The target is an RNA 2'-phosphotransferase from Aeromonas veronii, possibly a single domain of the enzyme, and the binder is a 116-residue nanobody.

Target sequence: MPPIALYHSTSPELARIILKDGLLPMGRQYVHLSIDIDTAIQVGRRKSNKPVLLQIETDGAMKNGTIFYRGNDIVWLANHISSEFIASHVQE

Starting nanobody: EVQLVESGGGLVQAGGSLGLSCSASGLISSILQMGWYRQAPGKQREFVARIQTYGLTFYADTVKGRFTISRDNAKNTVYLQMNSLKPEDTAVYYCSSILLGFGRYWGQGTLVTVSS

Predicted starting complex, target first:
């Protein structure tokens, strides 16, 4: 069972697309999700100096057909996530 | 859990306007976003609009420019202002919310009928 929240951090431009269209594999088999905010930020910095943090609500996503797989200790994988279960997360 | 109570549905002539509201109670601190869906007779429920906790809004292409979603944080209420209504907008409109750890919740629905 995945955590109730998973995270994805990316550039502001890609975040706008994800919030509209959902988080898609984009030619890969799976999307990659981080177990916590710190892990997500580290991954997001590869794509932008000013990453946007996205929060995924996993219970609703699973009920809507998303399948989650454990990748490793800090990464989960999903086939796709509808934008309705993805929200912009404001950091302190 | 959250409870969603809709109001504002009714009969309106084509070209007219109507405002819907949805009041949320319960675990409101867990709400990530709220929105509106609609279901016309014989059709599948379709997305209309949503607003996230921090104010970002999203609209279906079929309503963009005519409908406006907004929120009143003090009242935990979201609104859907519907302008330039068409007979094709006739549907039961459902309020919906996504709660962290609990998934999706629905209101009871309110009927909007747009006559030609």

The site centers on the target's C-terminal stretch, S83 to E92, flanked by strand residues including Q55 and E57 and helical residues including L19 and K20. Both chains are numbered sequentially, without an antibody numbering scheme. Every structure and every effect on binding described here comes from calculation rather than experiment. Each variant is built from and compared with the template, meaning the best design up to that point.

The first variant changes G to P at position 101 in CDR3, where the glycine backbone hydrogen-bonds to target E57. Predicted binding is unchanged, and the template stays. The proline loses that bond and only grazes target I4. The nanobody shifts, trading contacts with target L19 and V90 for others with H89 and I86, which may balance out.

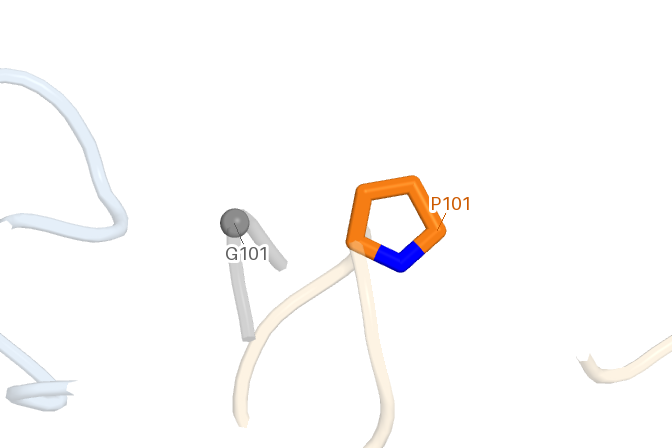
G to P at position 101, with the old binder overlaid on the new pose and no target residue near enough to draw; close-ups show old side chains in gray, new ones in orange and target residues in blue. Throughout, dashed lines are the polar contacts of just the one model drawn; the text counts only contacts that most of the models share.

In CDR2, Q52 hydrogen-bonds to the backbone of target I86 and S88 and rests against A87. Mutating Q to Y at position 52 reduces predicted binding. The complex cannot be modelled reliably, plausibly because a ring cannot reproduce the amide's bonds to the target backbone.

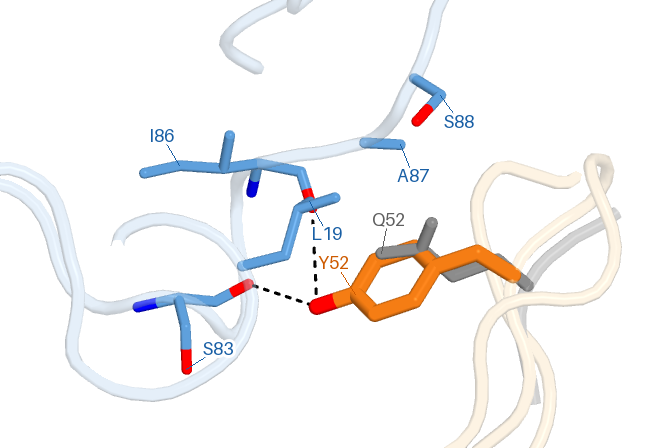
Q to Y at position 52, near target L19, S83 and I86 to S88.

One variant combines Y to R at position 54, where the CDR2 tyrosine touches target V90, with L to V at position 100, where the CDR3 leucine meets target I4, A5 and E57. It underperforms in silico. No dependable binding mode emerges, and this pair alone cannot show which mutation is responsible.

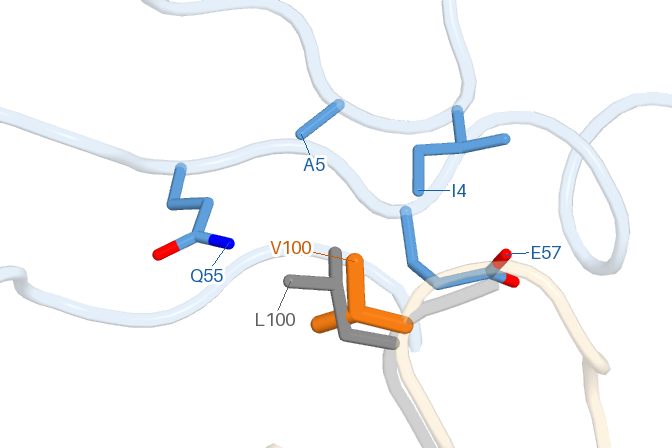
L to V at position 100, with target I4, A5, Q55 and E57.

Made singly, L to V at position 100 alters the same contact with target I4, A5 and E57. Predicted affinity decreases, and the placement is again uncertain. This mutation could therefore account for the previous result, perhaps because valine is too short to reach the target.

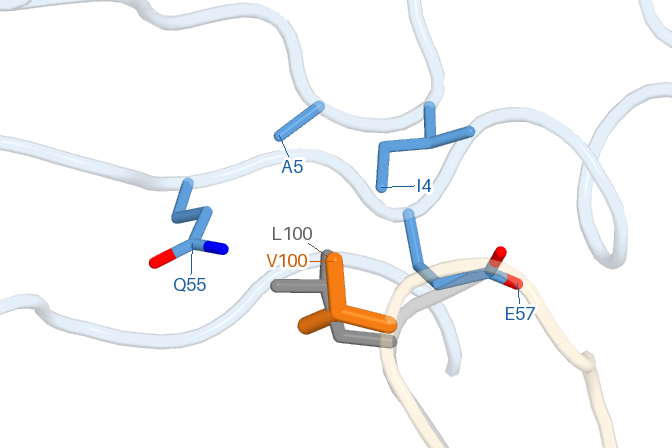
The single L to V mutation at position 100, beside target I4, A5, Q55 and E57.

Q to I at position 52 replaces the amide bonded to target I86 and S88 with a branched hydrocarbon. The mutation is computed to be unfavorable and leaves the pose unresolved. Two differently shaped replacements now point to a need for glutamine's hydrogen bonds.

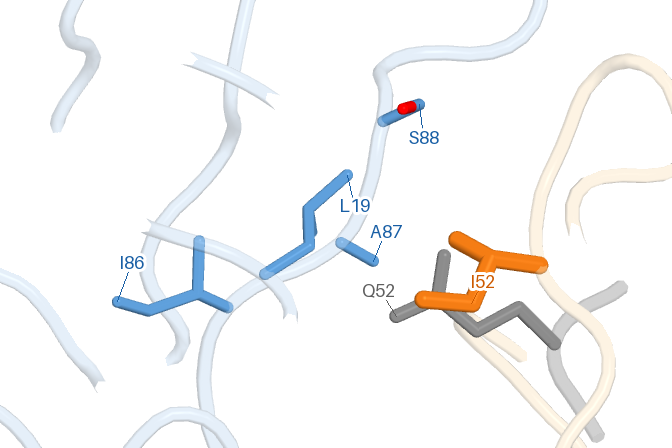
Q to I at position 52, with target L19 and I86 to S88.

F58 of CDR2 lies against target L19. With F to W at position 58, predicted binding is reduced. No convincing complex forms in the model, and the larger indole may be hard to accommodate beside the target helix.

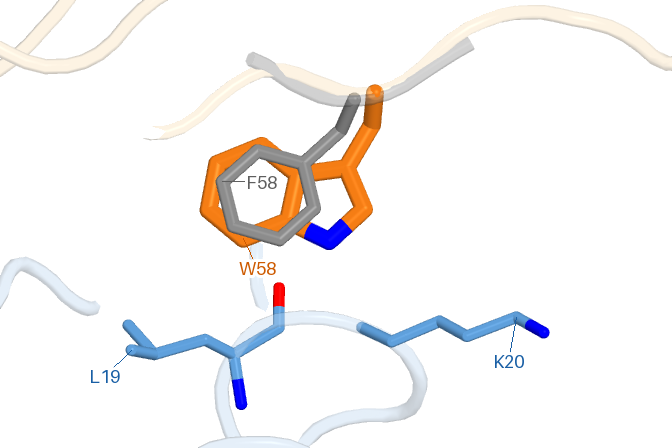
F to W at position 58, next to target L19 and K20.

F to Y at position 58 adds a hydroxyl to the same ring beside target L19. This variant outperforms the template in silico and replaces it. The tyrosine contacts target K20, and the nanobody shifts so that its L32 leaves target E57 for Q55, A87 and H89. Binder Q33 loses its bond to the target E84 backbone, and Q52 its contact with A87. The gain may owe more to this reseating than to the ring's own contact.

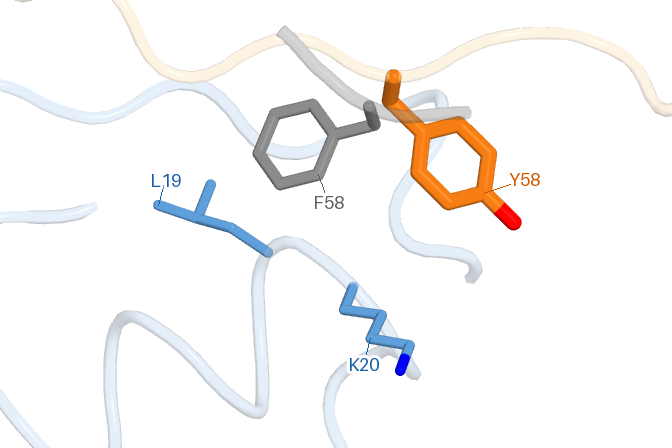
F to Y at position 58, next to target L19 and K20.

In this template, L99 of CDR3 hydrogen-bonds through its backbone to target Q55. On mutating L to P at position 99, predicted affinity increases, and the proline is carried forward. The bond persists and no contact is added, so the benefit may come from stiffening the loop in a suitable shape.

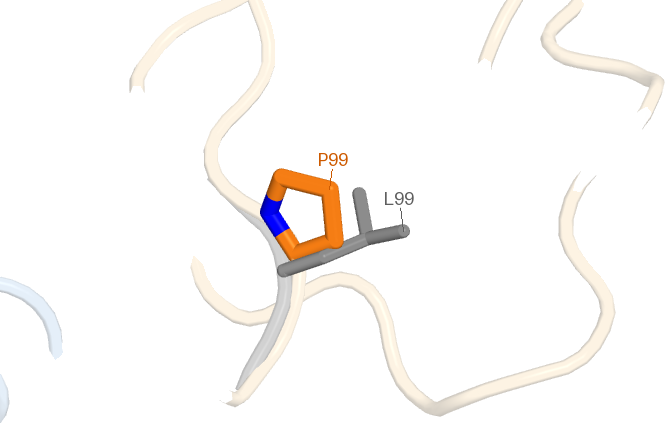
L to P at position 99, with no target residue close enough to draw.

L to T at position 32 is paired with I to N at position 98. L32 in CDR1 sits among target Q55, A87, S88 and H89, while I98 in CDR3 touches A87. Predicted binding is greatly reduced, with no trustworthy pose. Both mutations make nonpolar contacts around target A87 more polar, a likely cost that cannot be divided between them.

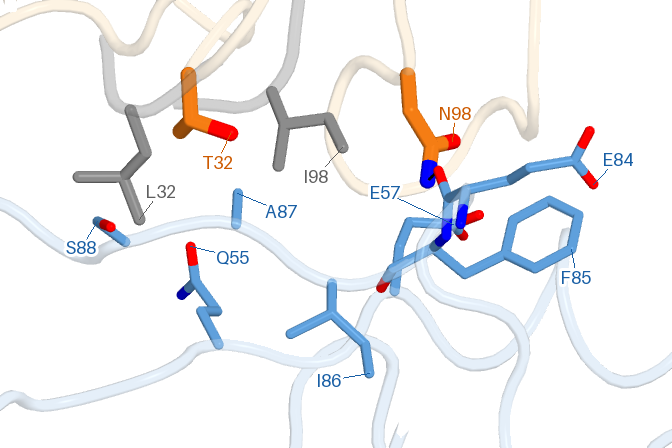
L to T at position 32 and I to N at position 98, with target Q55, E57 and E84 to S88.

Another variant carries T to E at position 53, where the CDR2 threonine touches target V90, and F to L at position 102, where the CDR3 backbone bonds to target Q55. Predicted binding is improved, and both mutations enter the template. Binder E53 hydrogen-bonds to target H89, while L102 keeps the backbone bond. Either the new polar contact or the smaller CDR3 side chain could contribute.

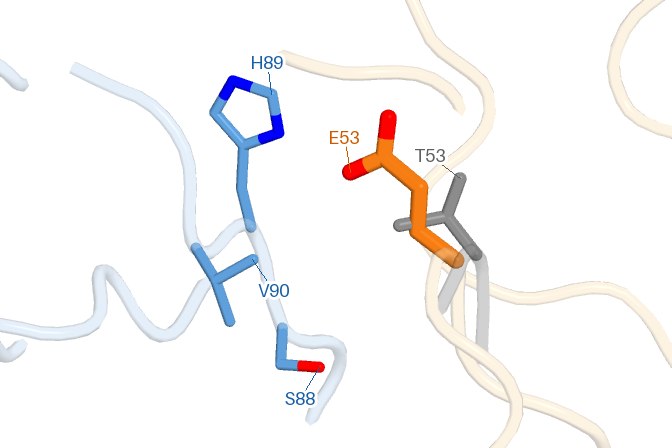
T to E at position 53, with target S88, H89 and V90.

R104 of CDR3 now lies along target E57, forms a salt bridge with it and hydrogen-bonds to the E84 backbone. R to S at position 104 is computed to be strongly unfavorable. The serine ends up against target V90 in a displaced pose, and binder Q33, Y54 and L100 lose contacts with target I86, V90 and I37, respectively. Arginine's reach and charge appear to anchor the whole arrangement.

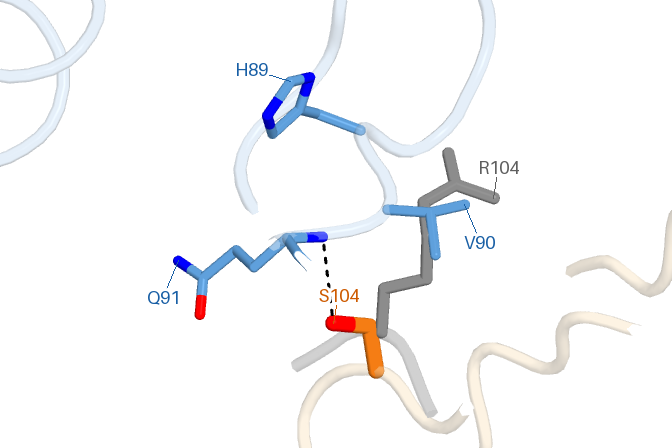
R to S at position 104, with the old binder overlaid on the new pose and target H89, V90 and Q91 drawn.

S to T at position 30 in CDR1 accompanies Y to G at position 58; the original residues only brush target H89 and K20, respectively. Predicted binding is unchanged, and neither mutation is kept. Binder T30 remains marginal, G58 has no persistent partner, and framework F47 gains contact with target E84. The ring at 58 seems dispensable by this stage, unless other changes mask its loss.

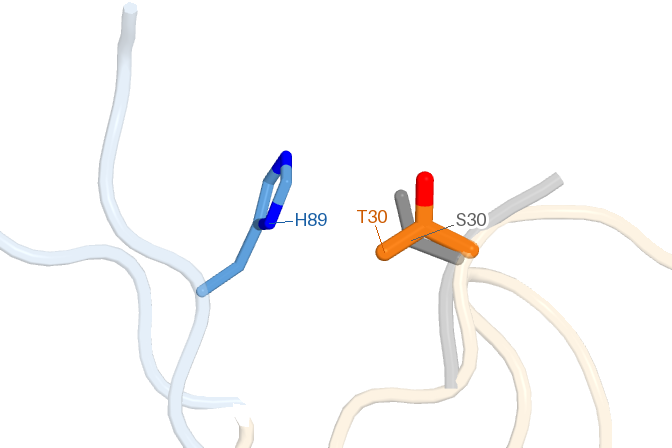
S to T at position 30, near target H89.

L to Q at position 32 and R to L at position 104 together alter the leucine nestled among target Q55 and A87 to H89 and the arginine paired with target E57. Predicted affinity decreases sharply, and the binding mode becomes uncertain. Losing the salt bridge could suffice, given the serine result, so the effect of glutamine remains unknown.

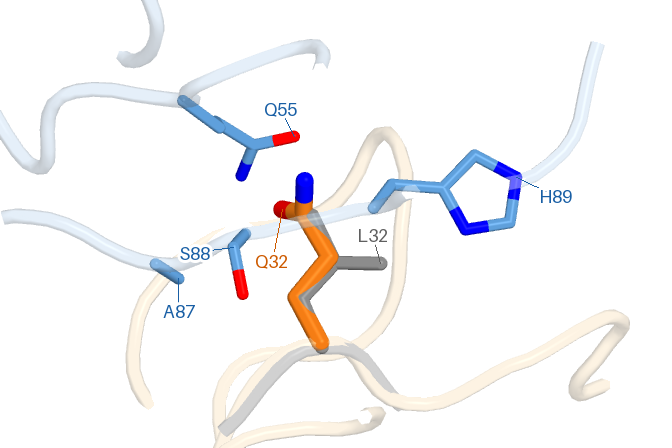
L to Q at position 32, with the variant overlaid on the template's pose and target Q55 and A87 to H89 drawn.

I to L at position 98 rearranges the branching of the side chain touching target A87. The mutation is computed to be neutral and is not retained. Leucine contacts target E57 instead, suggesting some latitude in nonpolar shape here.

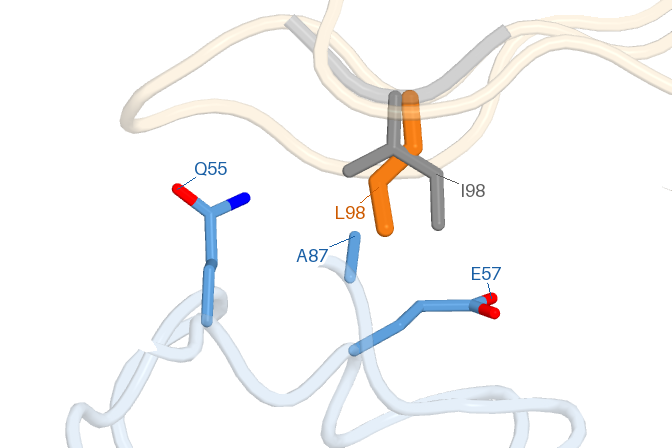
I to L at position 98, with target Q55, E57 and A87.

L100 of the template rests on target I37. After mutating L to I at position 100, predicted binding is unchanged, so leucine stays. Isoleucine keeps that contact and also meets target H89, apparently serving equally well at the same size.

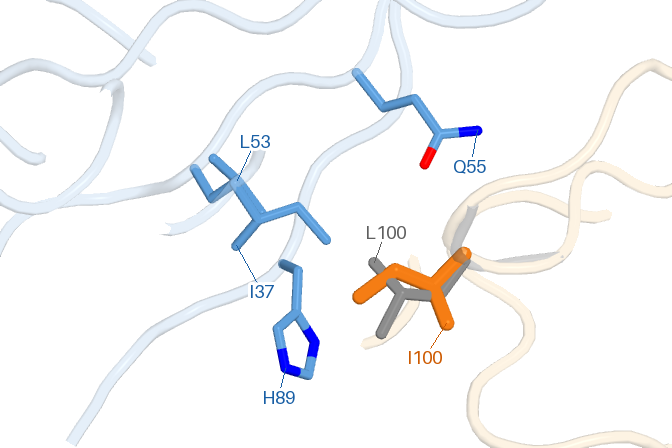
L to I at position 100, among target I37, L53, Q55 and H89.

Y to R at position 54, now made alone, replaces the ring that touches target V90. The variant matches the template in silico and is set aside. Arginine also lies against V90, and binder R50 adds contact with target S83. An aromatic ring is evidently not needed here.

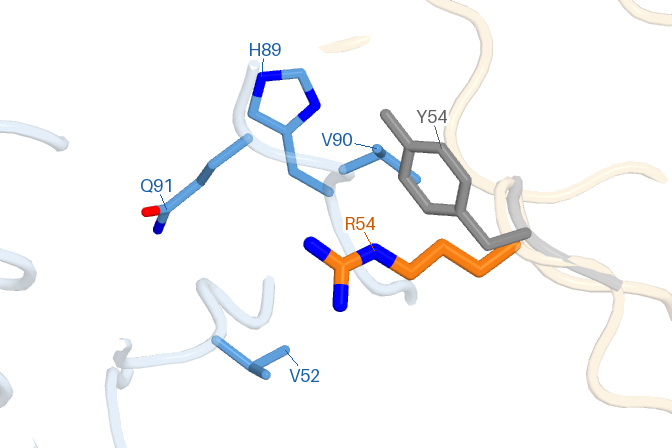
Y to R at position 54, with target V52 and H89 to Q91.

L to W at position 100 enlarges the side chain facing target I37. Predicted affinity decreases. Tryptophan reaches target Y7, I37, L53 and H89, so the contacts alone do not explain the loss. Together with valine and isoleucine, it suggests a preference for intermediate size.

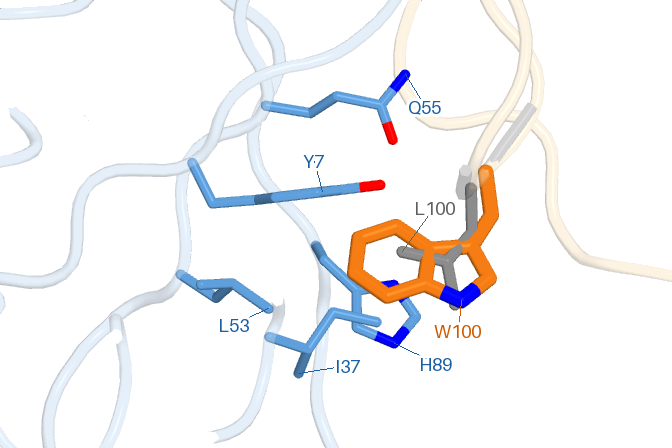
L to W at position 100, among target Y7, I37, L53, Q55 and H89.

E to S at position 53 is combined with Y to G at position 54, changing residues that hydrogen-bond to target H89 and touch V90, respectively. The variant outperforms the template in silico and succeeds it. Binder S53 only skims target S88 and H89, but G54 forms a backbone-to-backbone hydrogen bond with E92. Binder L56 gains contacts with target R16 and E92, and R50 with S83. Smaller residues may let CDR2 settle closer, although neither mutation is isolated.

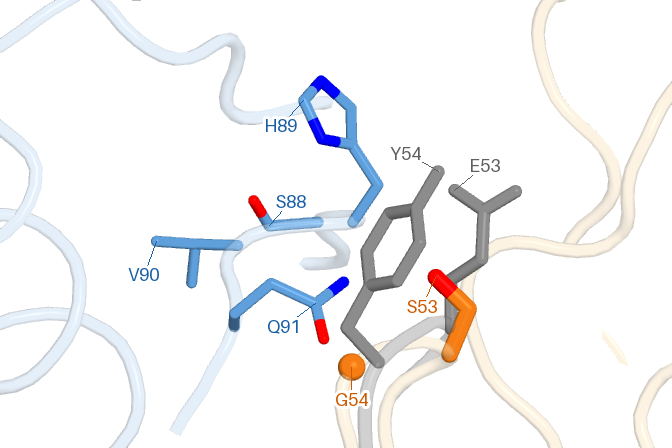
E to S at position 53 and Y to G at position 54, with target S88 to Q91.

This variant is the best overall, with a confidently modelled interface and predicted binding far above that of the starting nanobody. It differs from the start by S53, G54, Y58, P99 and L102.

Final nanobody: EVQLVESGGGLVQAGGSLGLSCSASGLISSILQMGWYRQAPGKQREFVARIQSGGLTYYADTVKGRFTISRDNAKNTVYLQMNSLKPEDTAVYYCSSIPLGLGRYWGQGTLVTVSS

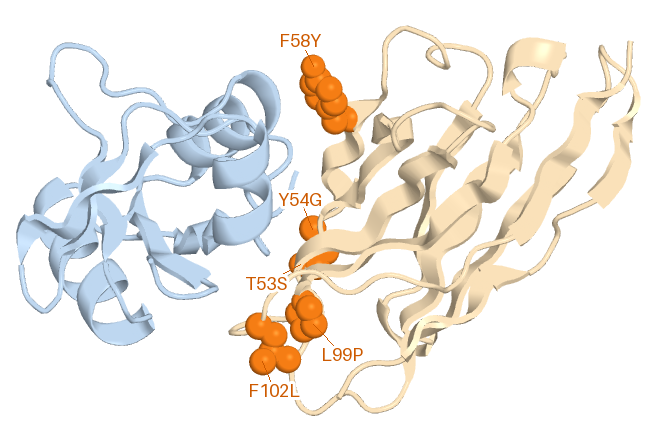
The final complex, with the target in pale blue, the binder in pale orange and side chains that differ from the start as orange spheres.

The predictions favor a binder that hydrogen-bonds to the exposed backbone of the target's C-terminal stretch, with glutamine at 52 addressing I86 and S88, supported by Q33. They also favor arginine at 104 opposite target E57. Binder Y37 and R50 add bonds to target E84 and S83, although neither is varied here. Medium-sized aliphatic residues suit positions 32 and 98 around target A87 and position 100 against target I37. Proline at 99 is favored in a CDR3 whose backbone engages target Q55, as is the small pair S53 and G54 near the target's C-terminus. Tyrosine is preferred to phenylalanine at 58, though its ring may not be essential. The predictions argue against aromatic or aliphatic replacements at 52, loss of the arginine at 104, polar residues at 32 and 98 together, valine at 100, and tryptophan at 58 or 100.